A nanobody against a PqqD family protein

Our starting design is a 117-residue nanobody, and its target is a PqqD family protein from Novosphingobium.

Target sequence: MTPPLTGPISKRHDSFVETAIDDETVMMSLQSGDFFSLRGSAAAIWELLDGTRDRAAICAQLALEHTAQPDDIARDVDAFLNDLVSAGLIAAG

Starting design: QVQLQESGGGLVQAGGSLRLSCKASGIILSLFKTTWYRQAPGKERELVALIFRSGLIKTVDSVKGRFTISRDNVQNTVYLEMNNLKPEDTAVYYCNALDTDTGDDYWGQGTQVTVSS

Predicted structure:
């Protein structure tokens, strides 16, 4: 179990560089040189992590843009945010 | 009983391609972080690529652009597509599935990849 993220969620821009290739977002860690990539609905969530939205706001925005059920949206957002924390790509507050 | 079975290894000439498979039984790979490691003779095992539960992918610099990891949830299988293979890619390739909530993990037996010049 990871600690919950609280407050607005933002990308740790000091920790990576990012570019878009076709329908894929590619990031490179500045510490390790490792590459990360994502596409589809994960990329949509990634675009909402701009420092102005907390977890609830992210879920609310996705509910406006998608036909998925709120519980499914919340589950997918939580799993993705936890993965991004594990990869060192985001922070809250 | 949990089992990870790697397949798809073999002997290939430099510049060639191979597709490794890691098929799971007893666990559902989409609930796990799945990692490909490799170990060459006399060297420490090293991470090559991984796919998180969410579909986020990490690839190490040395194989970026040549190796692609993917997951097929219907077949309960994670793949490693290897292109433009080099002799330094010669190793035993292992699949690991990690439950990030509990810390429990599972390993396959490995599949040999040999790249000749």
């Amino acid at each position: 179990m990871t600690p919950p993220l609280t407050g607005p969620i933002s990308k740790r821009h000091d920790s990576f560089v990012e570019t878009a290739i076709d329908d894929e977002t590619v990031m490179m860690s500045l510490q390790s040189g490792d590459f990360f990539s994502l596409r589809g609905s994960a990329a949509a969530i990634w675009e909402l992590l701009d420092g102005t939205r907390d977890r609830a706001a992210i879920c609310a925005q996705l509910a406006l843009e998608h036909t998925a059920q709120p519980d499914d949206i919340a589950r997918d957002v939580d799993a993705f945010l936890n993965d991004l924390v594990s990869a060192g790509l985001i922070a809250a507050g | 009983q949990v089992q990870l079975q790697e397949s798809g290894g073999g002997l290939v000439q430099a510049g060639g391609s191979l597709r490794l498979s890691c098929k799971a039984s007893g666990i559902i790979l989409s609930l796990f972080k799945t990692t490909w490691y490799r170990q060459a003779p006399g060297k420490e095992r090293e991470l090559v690529a991984l796919i998180f539960r969410s579909g986020l992918i990490k690839t190490v610099d040395s194989v970026k652009g040549r190796f692609t990891i993917s997951r097929d949830n219907v077949q309960n299988t994670v793949y490693l597509e290897m292109n433009n293979l080099k002799p330094e890619d010669t190793a035993v390739y292992y699949c690991n599935a990690l439950d990030t909530d509990t810390g429990d993990d599972y390993w396959g037996q490995g599949t040999q990849v040999t790249v000749s010049s």

Every structure and every change in binding here is predicted, not measured. Residues are numbered sequentially along each chain, without an antibody numbering scheme.

The binder sits on the target mainly through its CDR2 region. Its Ile57 and Thr59 form backbone hydrogen bonds with target strand residues Ser37 and Phe35. Alongside, binder Leu56 lies against target Phe36 and Leu38, and binder Lys58 makes a salt bridge with target Asp34. Binder Phe52 and Ser54 meet a target helix around Asp83, while framework residues Asp61 and Lys64 rest against target Phe35. This design is our first running best.

Round 1. Does Phe52→Lys + Ser54→Trp + Leu56→Val make this nanobody a weaker binder of the target? Result: Yes, it is predicted to be far weaker, and we keep the starting design. Binder Ser54 normally nestles against target Phe80 and hydrogen-bonds to Asp83, where a bulky tryptophan may not fit. But the variant has no reliable modelled placement, and any of these CDR2 swaps could be responsible.

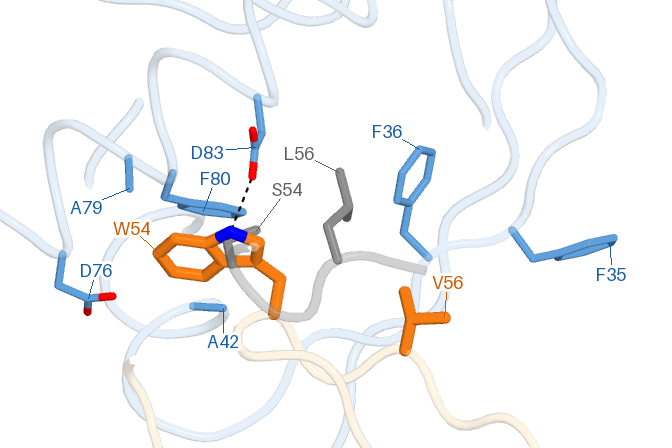
Ser54→Trp and Leu56→Val near target Phe36, Phe80 and Asp83, with old side chains in gray, new ones in orange and target residues in blue. Here and below, any dashes link polar atoms that lie close in one sampled model; only those that persist from model to model count as bonds in the text.

Round 2. Can you tell me whether the Arg53→Leu + Ser54→Asn + Leu56→Val variant binds less or more avidly than the running best? Result: Far less avidly, by prediction, so it is dropped. Binder Arg53 only grazes target Asp83, making the more closely engaged Ser54 and Leu56 likelier suspects. Asparagine is polar but larger than serine, and valine is shorter than leucine. Without a dependable complex, their effects remain conjecture.

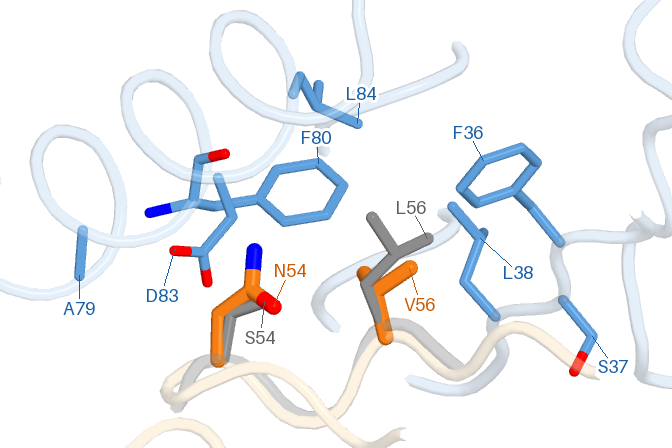
Leu56→Val and Ser54→Asn overlaid on the earlier pose, beside target Phe36, Leu38, Phe80 and Asp83.

Round 3. Does Phe52→Ile + Ser54→Asn + Asp101→Gln weaken or strengthen the association with the target? Result: It greatly weakens the predicted association, and the running best stands. The binder gives up both the ring and the hydroxyl that meet target Asp83, and also loses a charge in CDR3. Disturbed contact with the helix is plausible, although the new arrangement is too uncertain to confirm it.

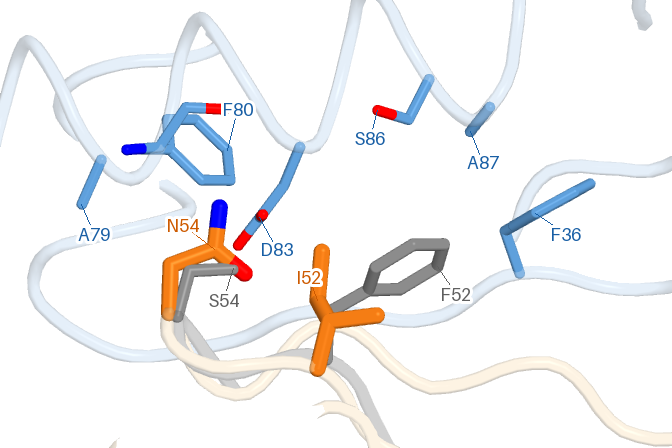
Ser54→Asn and Phe52→Ile placed on the earlier pose, with target Phe80, Asp83 and Ser86.

Round 4. How would binding shift if the binder took on Asp101→Phe? Result: It is predicted to weaken sharply, so Asp101 stays. This CDR3 residue has no consistent contact with the target, yet exchanging its small acidic side chain for a hydrophobic ring leaves no convincing bound arrangement. The contacts do not explain the loss.

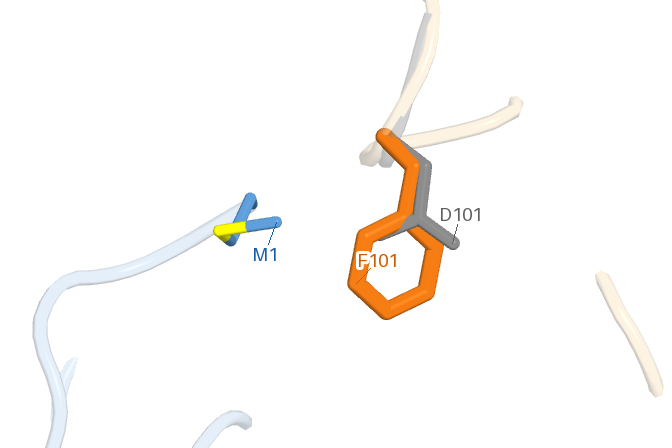
Asp101→Phe superimposed on the earlier pose, near target Met1.

Round 5. In terms of binding, is Lys58→Tyr an improvement or a regression over the running best? Result: A large predicted regression, which we discard. Binder Lys58 lies along target Phe36 and pairs its positive tip with target Asp34. Tyrosine could offer packing but cannot supply that charge, so the missing salt bridge may be why the variant finds no clear seat on the target.

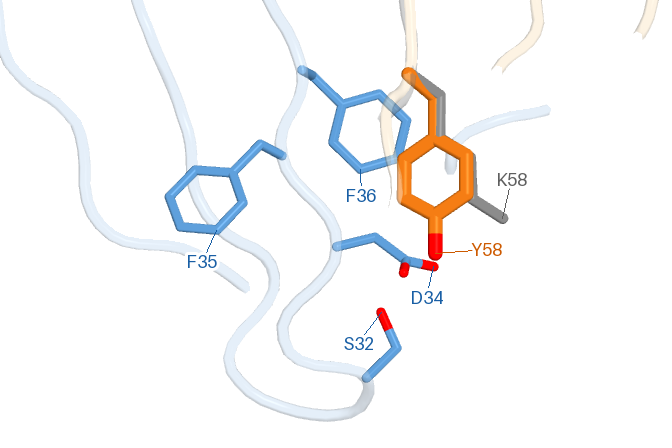
Lys58→Tyr overlaid on the earlier pose, beside target Asp34, Phe35 and Phe36.

Round 6. Does Ser54→Leu + Leu56→Phe + Lys58→Leu make this a weaker binder? Result: Yes, a much weaker one in the prediction, and the running best is unchanged. These swaps make CDR2 greasier while removing the hydroxyl that bonds to target Asp83 and the charge that pairs with target Asp34. No trustworthy complex emerges, suggesting that hydrophobic bulk is a poor substitute for those polar partners.

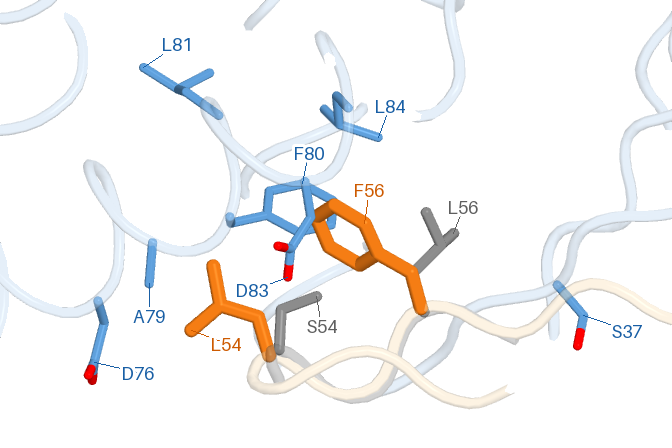
Leu56→Phe and Ser54→Leu set on the earlier pose, among target Ser37, Phe80, Asp83 and Leu84.

Round 7. Would you say the Phe52→Met + Leu56→Asp + Ile57→Thr variant binds less or more avidly than the running best? Result: Far less avidly, as computed, and we leave it behind. Binder Ile57 bonds to target Ser37 through its backbone, which threonine could also do. Aspartate at 56 looks more costly, since it would bring a charge against hydrophobic target Phe36 and Leu38. That is only inference, as the swaps come together and the variant's placement is unresolved.

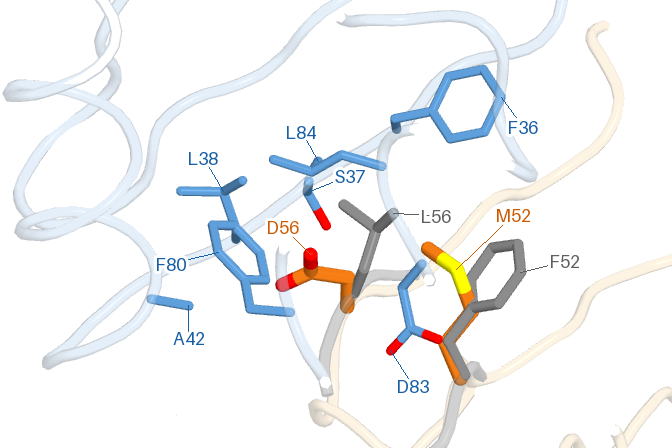
Leu56→Asp and Phe52→Met mapped onto the earlier pose, with target Phe36, Leu38, Phe80 and Asp83.

Round 8. Does Ser54→Glu + Ile57→Leu + Asp101→Leu weaken or strengthen the association? Result: It weakens the computed association severely, and none of it is kept. Glutamate would put a negative charge where binder Ser54 hydrogen-bonds to target Asp83, inviting repulsion. We have no reliable structure to check that against, and the other swaps may contribute, particularly given round 4's result at binder position 101.

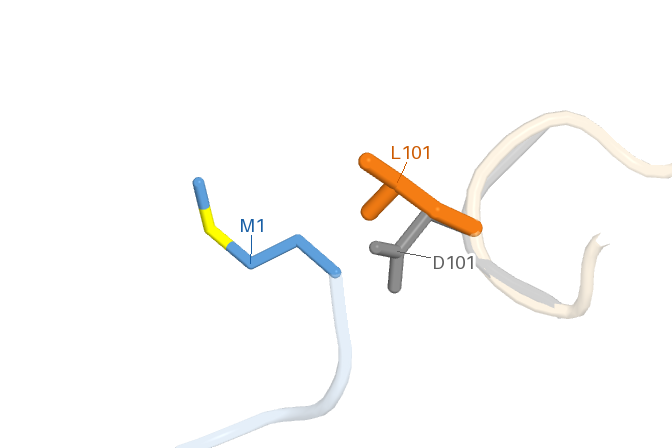
Asp101→Leu overlaid on the earlier pose, near target Met1.

Round 9. How would binding shift with Arg53→Tyr + Ser54→Leu + Asp101→Phe? Result: It is expected to fall steeply, so we stay with the starting design. The CDR2 swaps remove a positive charge and a hydroxyl near target Asp83, and the variant's position becomes uncertain. Yet Asp101→Phe causes a large predicted loss alone, so we learn little about its companions.

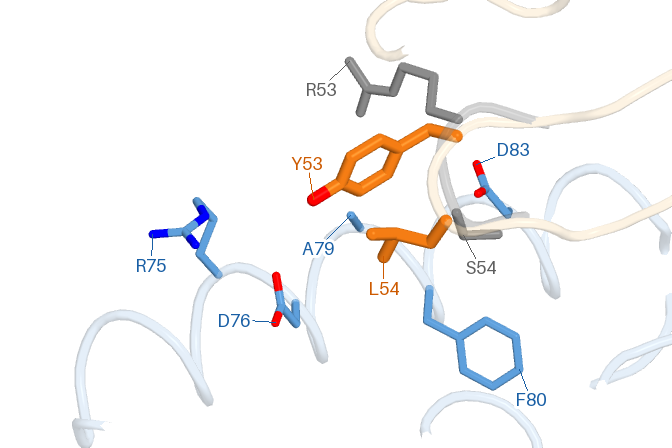
Ser54→Leu and Arg53→Tyr placed on the earlier pose, beside target Arg75, Ala79 and Asp83.

Round 10. Is Leu56→Trp an improvement or a regression in binding? Result: A large regression in predicted binding, and leucine stays. Binder Leu56 fits against target Phe36 and Leu38, whereas the tryptophan variant settles into no credible position. Both side chains are hydrophobic, so the likely difficulty is the size and shape of the rigid double ring.

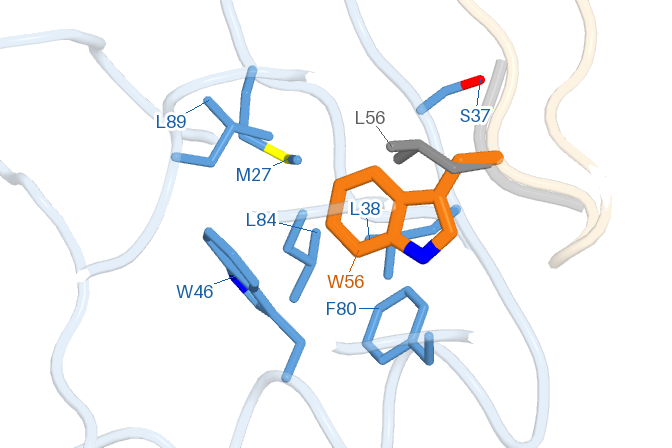
Leu56→Trp superimposed on the earlier pose, among target Met27, Leu38, Trp46, Phe80 and Leu84.

Round 11. Does Arg53→Lys make this a weaker binder of the target? Result: No, it is predicted to be a stronger one, and it becomes the running best. At this CDR2 position, lysine brushes target Asp83 just as arginine does. It keeps a positive charge near that acid on a slimmer side chain, but the contacts show no clear reason for the gain.

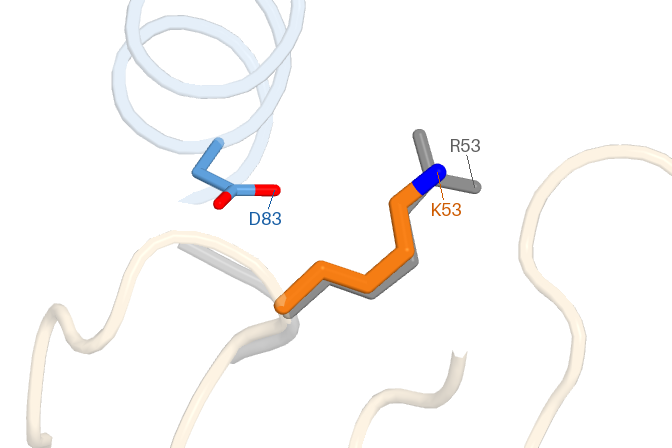
Arg53→Lys beside target Asp83.

Round 12. May I ask whether the Ile28→Ser + Phe52→Tyr + Thr100→Glu variant binds less or more avidly than the running best? Result: More avidly, by prediction, and all three swaps join Lys53 in the running best. Binder Tyr52 keeps a ring against target Asp83, while binder Ser54 gains packing with target Ala79 and Asp83. In CDR3, where threonine has no lasting contact, Glu100 hydrogen-bonds to target Ser86, though it also brings its negative charge close to Asp83. Position 28, in CDR1, makes no steady contact before or after. The new bond and added packing may outweigh the repulsion, but no single swap can take the credit.

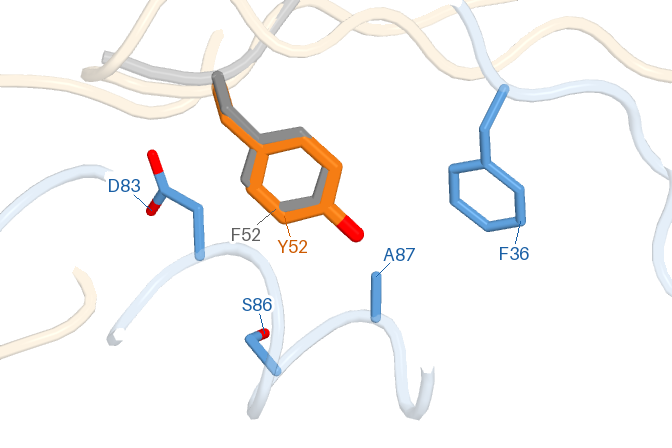
Phe52→Tyr with target Phe36, Asp83, Ser86 and Ala87.

Round 13. Does Ser54→Asn + Lys58→Arg + Glu100→Ser weaken or strengthen the association? Result: It greatly weakens the modelled association and is set aside. The swaps alter the binder's partners for target Asp83, Asp34 and Ser86, respectively. All the replacements are polar, and arginine preserves the positive charge, yet no well-defined complex is found. Side-chain length and geometry may matter, though we cannot tell at which position.

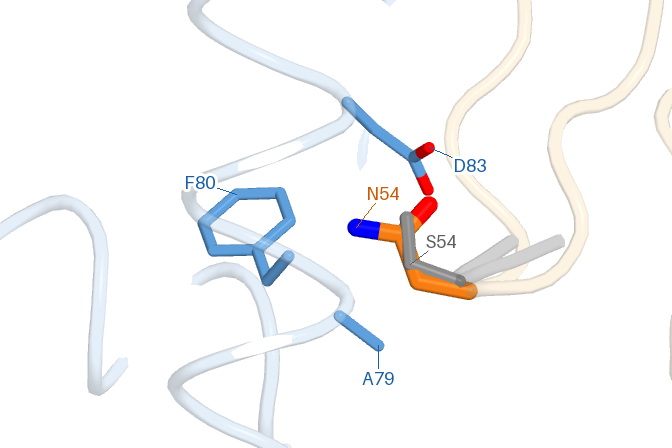
Ser54→Asn overlaid on the earlier pose, beside target Ala79, Phe80 and Asp83.

Round 14. How would binding shift if the present running best took on Leu56→Trp? Result: It is predicted to weaken drastically, so we keep leucine. Binder Leu56 now touches target Asp83 and Leu84 as well as Phe36 and Leu38, spanning helix and strand. Tryptophan again leaves the placement in doubt, which supports the idea that space here is limited.

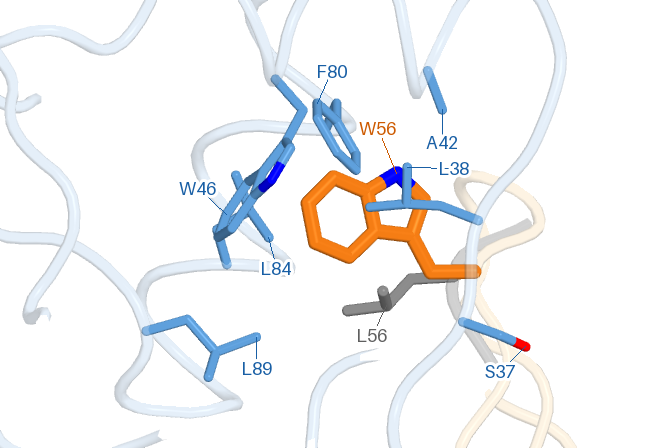
Leu56→Trp set on the earlier pose, among target Leu38, Ala42, Trp46, Phe80 and Leu84.

Round 15. For binding, is Lys58→Thr an improvement or a regression over the running best? Result: A major computed regression, and Lys58 is retained. Short, neutral threonine cannot reproduce the salt bridge to target Asp34 and would probably cover less of target Phe36, though its actual contacts are unresolved. Both a large and a small neutral replacement have now lost alone, pointing to a need for lysine's charge and reach.

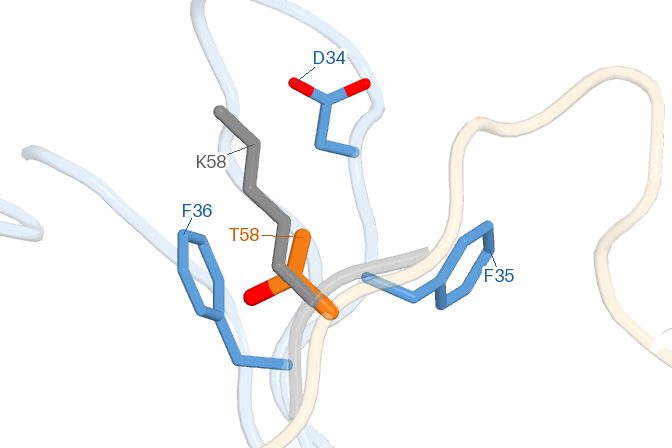
Lys58→Thr mapped onto the earlier pose, with target Asp34, Phe35 and Phe36.

Round 16. Does Lys53→Phe + Thr59→Tyr + Glu100→Leu make this a weaker binder? Result: Yes, far weaker by prediction, and the running best holds. Binder Phe53 gains packing against target Arg75 and Ala79, and binder Tyr59 keeps the backbone bond to target Phe35. However, binder Leu100 loses the hydrogen bond to target Ser86 and merely skims Asp83, while binder Ser54 loses packing against Ala79 and Asp83. The new aromatic contact apparently cannot repay those losses along the helix.

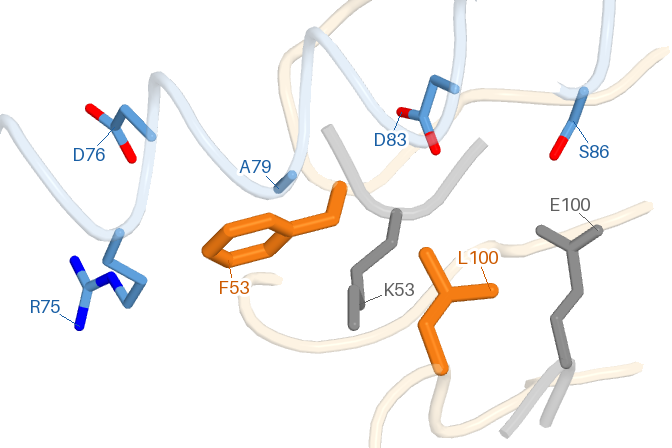
Lys53→Phe and Glu100→Leu near target Arg75, Ala79, Asp83 and Ser86.

Round 17. Can you say whether the Leu56→Ala + Thr59→Phe + Asp101→Met variant binds less or more avidly than the running best? Result: Much less avidly, as modelled, so it is not carried forward. Alanine would remove most of binder Leu56's packing between the target's strand and helix. Binder Thr59, bonded to target Phe35, and Asp101, now lightly touching target Met1, change too. With no secure structure, we cannot divide the blame.

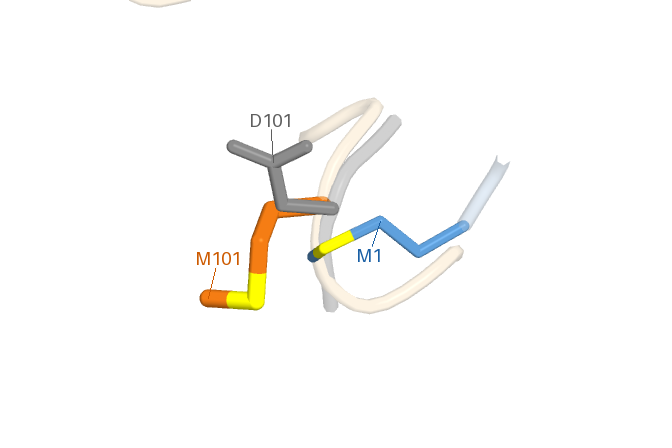
Asp101→Met placed on the earlier pose, near target Met1.

Round 18. Does Leu56→Val weaken or strengthen the association with the target? Result: It weakens the predicted association, though less severely than tryptophan does, and Leu56 stays. Binder Val56 still meets target Leu38 and Leu84 and picks up Phe80, but loses Phe36 and Asp83. Valine seems to suit the hydrophobic surroundings while being too short to span them as leucine does.

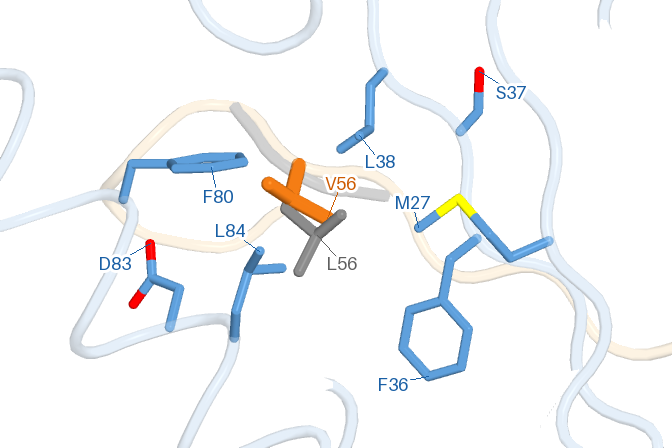
Leu56→Val among target Phe36, Leu38, Phe80, Asp83 and Leu84.

The best design overall is that of round 12, carrying Ile28→Ser + Phe52→Tyr + Arg53→Lys + Thr100→Glu. It is predicted to bind far better than the start, and its interface is modelled with confidence.

Final design: QVQLQESGGGLVQAGGSLRLSCKASGISLSLFKTTWYRQAPGKERELVALIYKSGLIKTVDSVKGRFTISRDNVQNTVYLEMNNLKPEDTAVYYCNALDEDTGDDYWGQGTQVTVSS

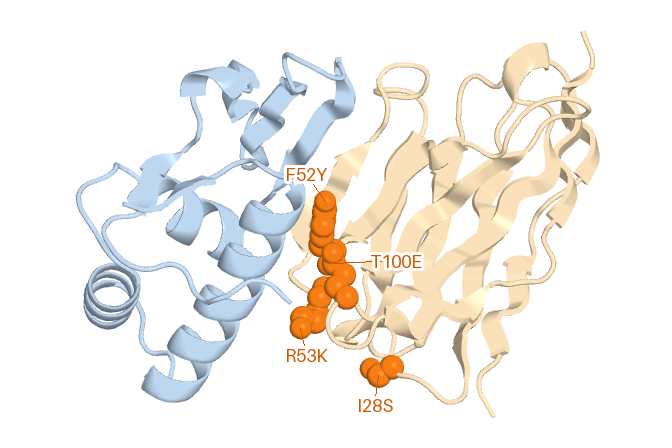
The whole final complex, with the target in pale blue, the binder in pale orange and side chains that differ from the start as orange spheres.

So what does this target want from a binder? Along its strand, the predictions favor backbone pairing from binder positions 57 and 59, with framework Asp61 and Lys64 against target Phe35. The clearest side-chain preferences are a medium-sized hydrophobic leucine at binder position 56, between strand and helix, and a long, positive lysine at 58, facing target Asp34.

Along the helix, they favor lysine over arginine at binder position 53. They also favor an aromatic ring at 52 and a small, hydrogen-bonding serine at 54 against target Asp83, with glutamate at 100 reaching target Ser86, although these three positions are tested only in combinations. They argue against enlarging or shortening binder Leu56, neutralizing Lys58, trading polar contacts for hydrophobic bulk, and putting phenylalanine at 101, however free that position looks.